# A minibinder against the papillomavirus E1 helicase domain

The starting design is a 64-residue, three-helix minibinder that lays its second helix across a largely hydrophobic face of the SF3 helicase domain of replication protein E1, from human papillomavirus type 5b. Every structure and binding outcome here comes from computation, not measurement.

Target sequence: INFIVFLTALKEFLHSVPKKNCILIYGPPNSGKSSFAMSLIRVLKGRVLSFVNSKSQFWLQPLSECKIALLDDVTDPCWVYMDTYLRNGLDGHYVSLDCKYRAPTQMKFPPLLLTSNINVHGEANYRYLHSRIRGFEFPNPFPMKADNTPQ

Starting binder: MTVQELVIEVLKKIGVTDYLSPNWEDNEELLEIFKEFASKYQGWASEQVSSDEDLKERLRDFLQ

Backbone model:
Amino acid sequence: INFIVFLTALKEFLHSVPKKNCILIYGPPNSGKSSFAMSLIRVLKGRVLSFVNSKSQFWLQPLSECKIALLDDVTDPCWVYMDTYLRNGLDGHYVSLDCKYRAPTQMKFPPLLLTSNINVHGEANYRYLHSRIRGFEFPNPFPMKADNTPQ
Amino acid sequence: MTVQELVIEVLKKIGVTDYLSPNWEDNEELLEIFKEFASKYQGWASEQVSSDEDLKERLRDFLQ
Repeated sequence: INFIVFLTALKEFLHSVPKKNCILIYGPPNSGKSSFAMSLIRVLKGRVLSFVNSKSQFWLQPLSECKIALLDDVTDPCWVYMDTYLRNGLDGHYVSLDCKYRAPTQMKFPPLLLTSNINVHGEANYRYLHSRIRGFEFPNPFPMKADNTPQ
Repeated sequence: MTVQELVIEVLKKIGVTDYLSPNWEDNEELLEIFKEFASKYQGWASEQVSSDEDLKERLRDFLQ
């Protein structure tokens, strides 16, 4: 990944530029992509979604409660869900989100960061997503500096 | 300018102040995340940045 290209994408992402507010970080297992993404979203005070909660109709409610969100470890079932049900949100349109104990909220998705072992642009089945998601590869292991291993 | 000062200027340009909490310039963890990213991720198919001067040049290129 080129640092300058990523920073330019991040600027557009943070400003919710149309069709540029969704970034995918992808790479092999143990590439540090989830650790980096989690650190970044925590520092930016964002919320984390988990697809394992998708059986709840409210699993996307955090999107209505934050200015930036992360969906970590996107697998094939999650990509199918996004391609099937989240097209309008990824286009930047107003969508109705179900909320626990209150009326559904009409809103636009906040900037959404994704991590995955799967490069969505390499998958023909998700062609609709190719123009809504910008991918950046972490191709090598990224050791965590906070693990007491000096470098 | 130091590497840290350049990282602060980069974060200003990408709009961190408009989107994050007050006093982000004092957030050492935020600055380190971007410093390490700038140092380690440029040229994924090639070598990491090996000197502070190369890192400063990369940061300056974004600021221009």

Along helix 2, binder Ile33, Phe37, Tyr41 and Trp44 cover a strip running from target Val43 past Phe36 to Phe138. Helices 1 and 3 lean on the target's N-terminal helix, and a binder loop sets Tyr19 against target Leu14.

## The loop and the middle of helix 2

The first candidate combines Y19E, A38W and Y41I. Binder Tyr19 touches target Leu14, Lys67 and Ile68, Ala38 meets target Phe3, and Tyr41 lies against target Ile1, Phe138 and Phe142. The trio pushes predicted binding downward. No reliable pose emerges, though a charge beside nonpolar residues and crowding at position 38 are both plausible costs.

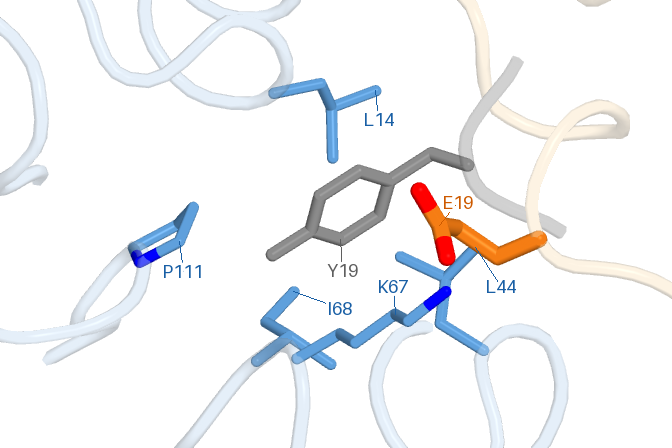
Y19E near target Leu14, Lys67 and Ile68, with the old side chain gray, the new one orange and target residues blue. Each close-up shows one of several predicted models, with close polar atoms joined by dashes; the text follows the consensus of the predictions, so the two can differ.

Next come I14V, Y41F and E57Q. Binder Ile14 rests on target Leu10 and Lys11, Tyr41 sits as before, and Glu57 has no lasting partner. This binder is expected to stick worse than the running best, still the starting design. Its placement is uncertain, so contacts cannot explain the loss.

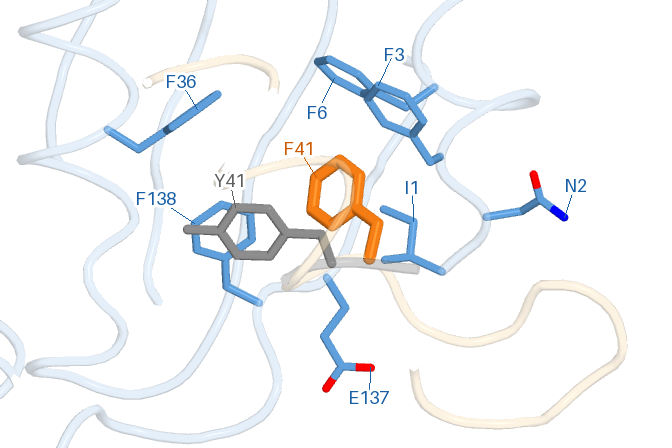
Y41F among target Ile1, Phe3, Phe6, Phe36 and Phe138.

Y19F, I33L and K40N alter the loop tyrosine, the isoleucine on target Phe36, Ser39 and Val43, and the lysine on target Phe142. Predicted affinity improves, and all three are carried forward. Binder Phe19 adds target Leu44, Leu33 trades target Val43 for Leu40, and Asn40 makes no steady contact. Losing the hydroxyl may suit the greasy patch under the loop, but no change is tested alone.

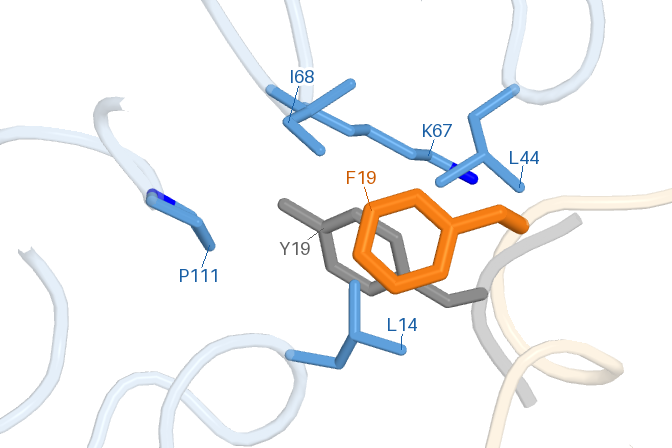
Y19F beside target Leu14, Leu44, Lys67 and Ile68.

E29L, F37I and G43W all fall on helix 2. Binder Glu29 forms a salt bridge with target Arg42, Phe37 nestles among target Phe3, Phe6, Phe36 and Phe138, and Gly43 grazes target Glu137. Basically, the set moves computed binding down. Binder Trp43 reaches target Phe138, Asn140, Phe142 and Pro143, but the salt bridge goes and Ile37 loses target Phe138. Those losses may outweigh the added surface.

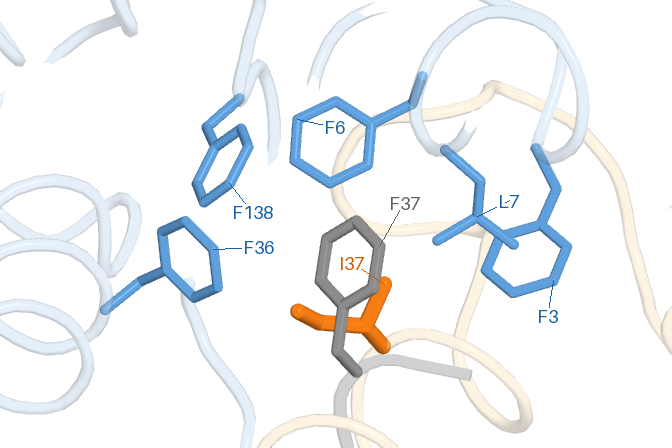
F37I amid target Phe3, Phe6, Phe36 and Phe138.

## The flanking helices and both ends of helix 2

I14W and F62I replace the isoleucine now touching target Leu7, Leu10, Lys11 and Leu14, and the phenylalanine on target Ile4 and Leu7. The resulting binder is predicted to hold far worse than the running best. It finds no dependable pose; perhaps one flank becomes too bulky, or the other too thinly packed.

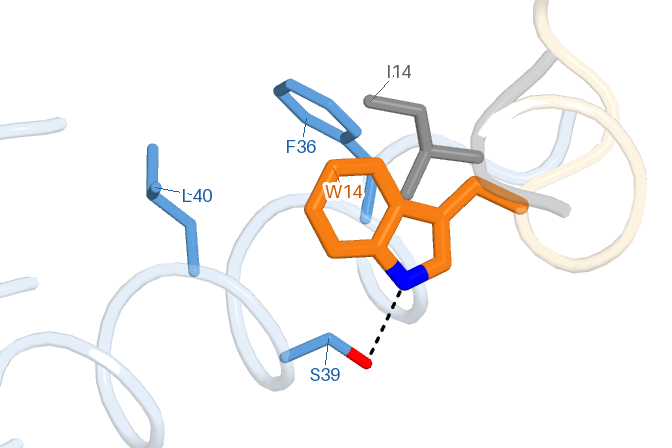
I14W with target Phe36, Ser39 and Leu40, the old binder overlaid on the new pose.

Another candidate carries F19L, W44L and F62Y. Binder Phe19 covers the patch around target Leu14, Trp44 touches target Ile1 and Phe138, and Phe62 meets target Ile4 and Leu7. Modelled affinity is badly compromised. The binder cannot be placed with confidence, so blaming the two lost aromatic side chains or the added hydroxyl is conjecture.

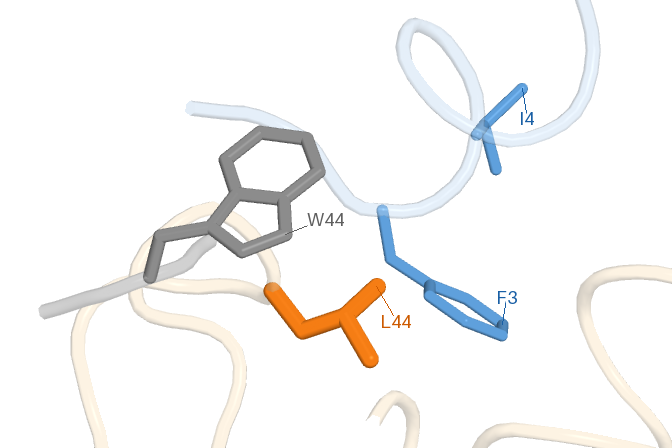
W44L near target Phe3 and Ile4, the old binder superposed on the new pose.

L30D, Y41E and W44F span helix 2. Binder Leu30 touches target Val43, Tyr41 by now lacks a steady partner, and Trp44 lies on target Ile1 and Phe138. Together they drive predicted binding sharply upward, giving a new running best.

The pose shifts. Binder Asp30 forms a salt bridge with target Lys45, Glu41 touches target Leu7, and Phe44 settles among target Phe3, Phe6 and Phe138. Binder Val16 and Leu20 close onto target Val43, while Glu29 gives up its bridge to target Arg42. The gain probably reflects this whole reseating.

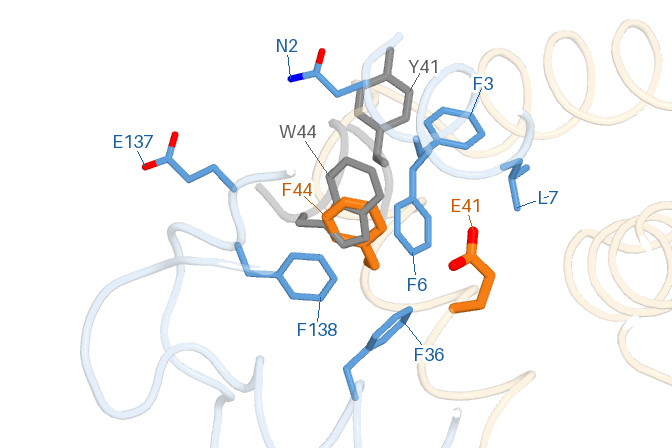
W44F and Y41E with target Phe3, Phe6, Leu7 and Phe138.

L33Y and E36W follow. In this pose binder Leu33 lies against target Arg42 and Val43, while Glu36 touches target Ser39 and pairs with that arginine. The binder bearing both is expected to stick far less well than the running best. The new rings find target Phe36, but the pose moves again and the salt bridges to target Arg42 and Lys45 disappear. The extra bulk seems to dislodge a better arrangement.

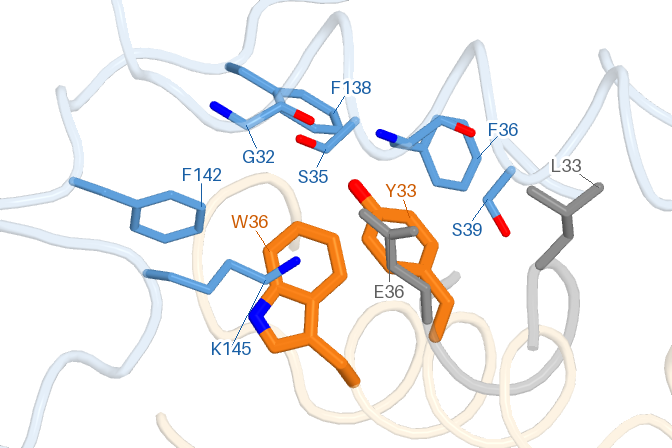
L33Y and E36W near target Ser35, Phe36, Ser39 and Phe142, the old binder laid over the new pose.

I14V, F34L and F44W change residues that touch, respectively, target Leu10 and Lys11, target Val43, and target Phe3, Phe6 and Phe138. Computed affinity falls steeply. All three positions keep their partners, and binder Trp44 even adds target Phe36 and Phe142. A few neighboring contacts go, including binder Glu41 with target Leu7, but they hardly explain so large a drop.

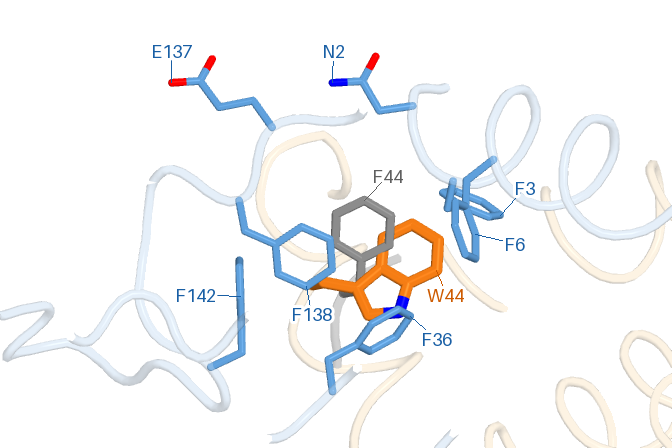
F44W among target Phe3, Phe6, Phe36, Phe138 and Phe142.

With I14Y, V16M and R58V, the residues replaced sit on target Leu10 and Lys11, on Val43, and on Phe3 and Ile4, in that order. The combination sends predicted binding far downward. No trustworthy pose results; crowding by the tyrosine is one possibility.

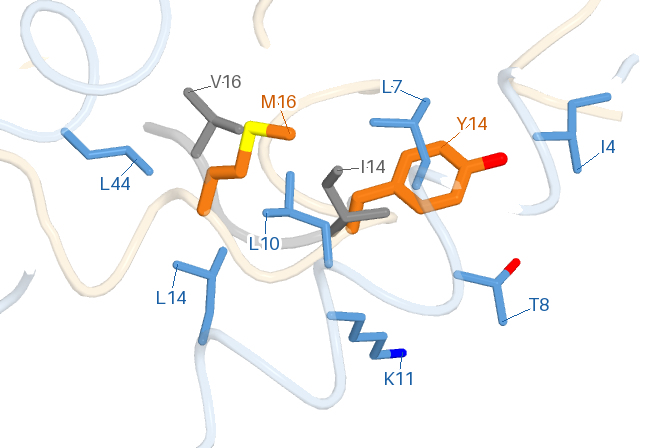
I14Y and V16M near target Leu7, Leu10, Lys11, Leu14 and Leu44.

Then come I14E, F37L and A45W. Binder Ile14 still meets target Leu10 and Lys11, Phe37 now covers target Phe36, Ser39, Leu40 and Val43, and Ala45 faces target Phe3. This binder is modelled as gripping much worse than the running best. Its position is unresolved, and a buried charge, a lost ring or a clash could each contribute.

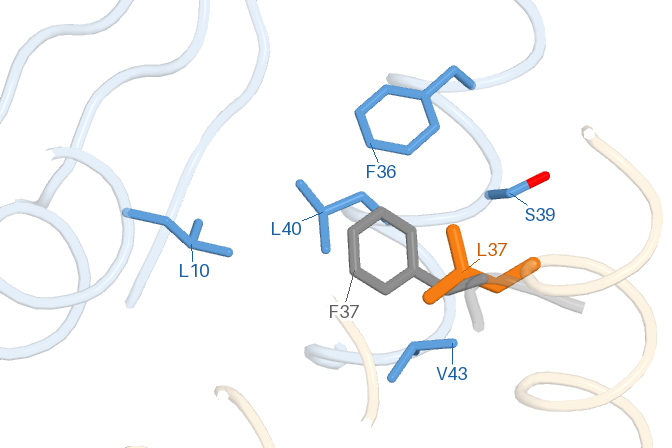
F37L beside target Phe36, Ser39, Leu40 and Val43.

## The charged rim and the phenylalanine cluster

D30Y alone replaces the aspartate paired with target Lys45. Predicted affinity is severely compromised, and no convincing pose remains. The salt bridge likely helps hold the binder in register, although tyrosine's bulk may also hurt.

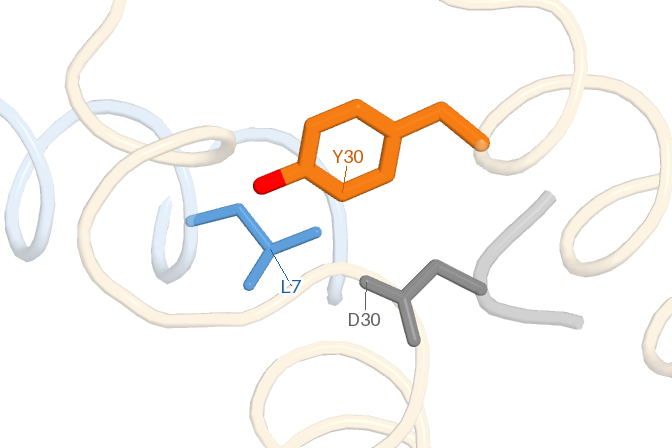
D30Y with target Leu7, the old binder overlaid on the new pose.

E41F changes the glutamate resting on target Leu7. It nudges computed binding slightly upward and is kept. Binder Phe41 retains that contact and adds target Phe3 and Phe6. A ring plausibly suits these nonpolar neighbors better than a carboxylate does. Phe41 also appeared in the second candidate, which fared worse, but with other changes and before the pose shifted.

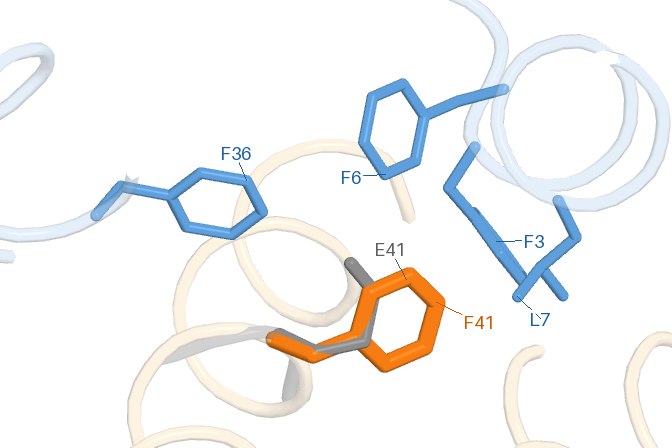
E41F against target Phe3, Phe6, Leu7 and Phe36.

V16T alters the loop valine lying on target Val43. The binder bearing it is predicted to stick about as well as the running best, and valine stays. Binder Thr16 only brushes target Leu14, Val43 and Leu44, suggesting that close packing here contributes little.

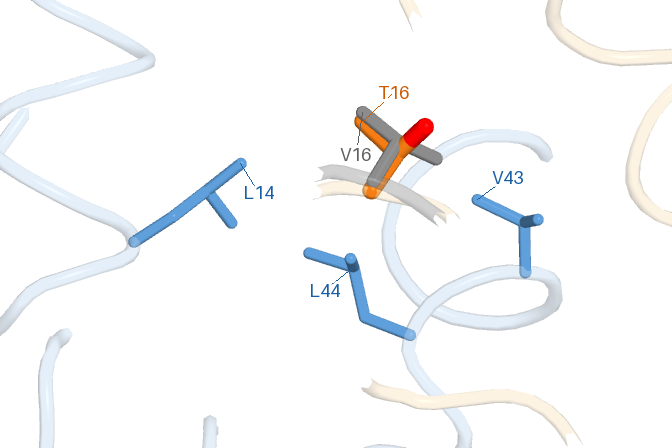
V16T near target Leu14, Val43 and Leu44.

F34L and F44W return as a pair. Binder Phe34 touches target Val43, and Phe44 sits among target Phe3, Phe6, Phe36 and Phe138. Modelled affinity improves slightly, and both are kept. Binder Leu34 holds the same contact, while Trp44 adds target Asn2 and Phe136 and a hydrogen bond to the backbone of target Glu137. The indole may fill the site better, though its effect is not isolated. Since this pair fared far worse alongside I14V and with Glu41, the shorter residue 14 or the different neighbor at 41 probably mattered there.

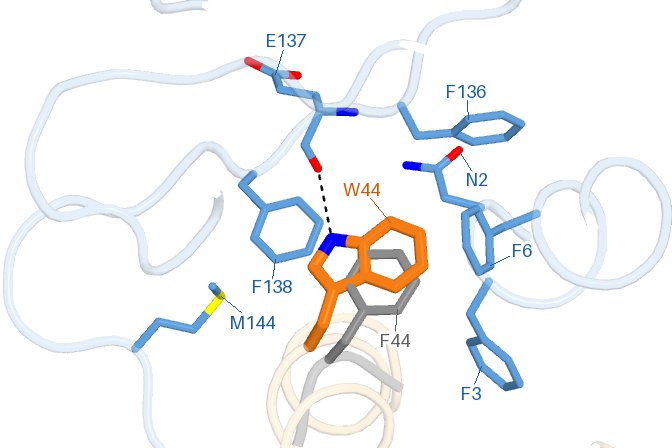
F44W with target Asn2, Phe3, Phe6, Phe136, Glu137 and Phe138.

## The interface as a whole

That candidate is the overall best, with a confidently modelled interface and far better predicted binding than the start. It carries Y19F, L30D, I33L, F34L, K40N and Y41F, with position 44 back at tryptophan.

Final binder: MTVQELVIEVLKKIGVTDFLSPNWEDNEEDLELLKEFASNFQGWASEQVSSDEDLKERLRDFLQ

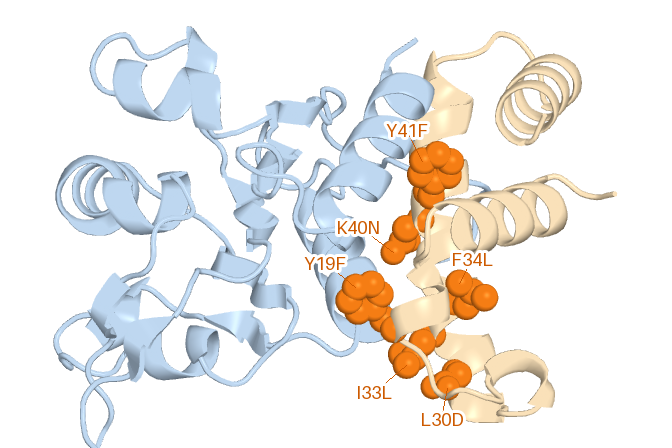
The final complex, with the target pale blue, the binder pale orange and side chains that differ from the start as orange spheres.

The predictions favor an aromatic core on helix 2, with binder Phe37 over target Phe36 and Leu40, and Phe41 and Trp44 in the cluster around target Phe3 and Phe6. Around it they favor nonpolar support: binder Phe19 on the target's Leu14 patch, Leu33 and Leu34 on target Val43, and Ile14 and Phe62 against the target's N-terminal helix. At the rim, they favor acidic binder residues, Asp30 and Glu36, opposite target Lys45 and Arg42.

They disfavor bulky rings in place of those acids. Every candidate that replaces binder Ile14 or Phe62, or shrinks Phe37, is also predicted to bind worse, though always in company with other changes. Added contact alone is a poor guide, because a large side chain appears to help only when the pose and its neighbors accommodate it.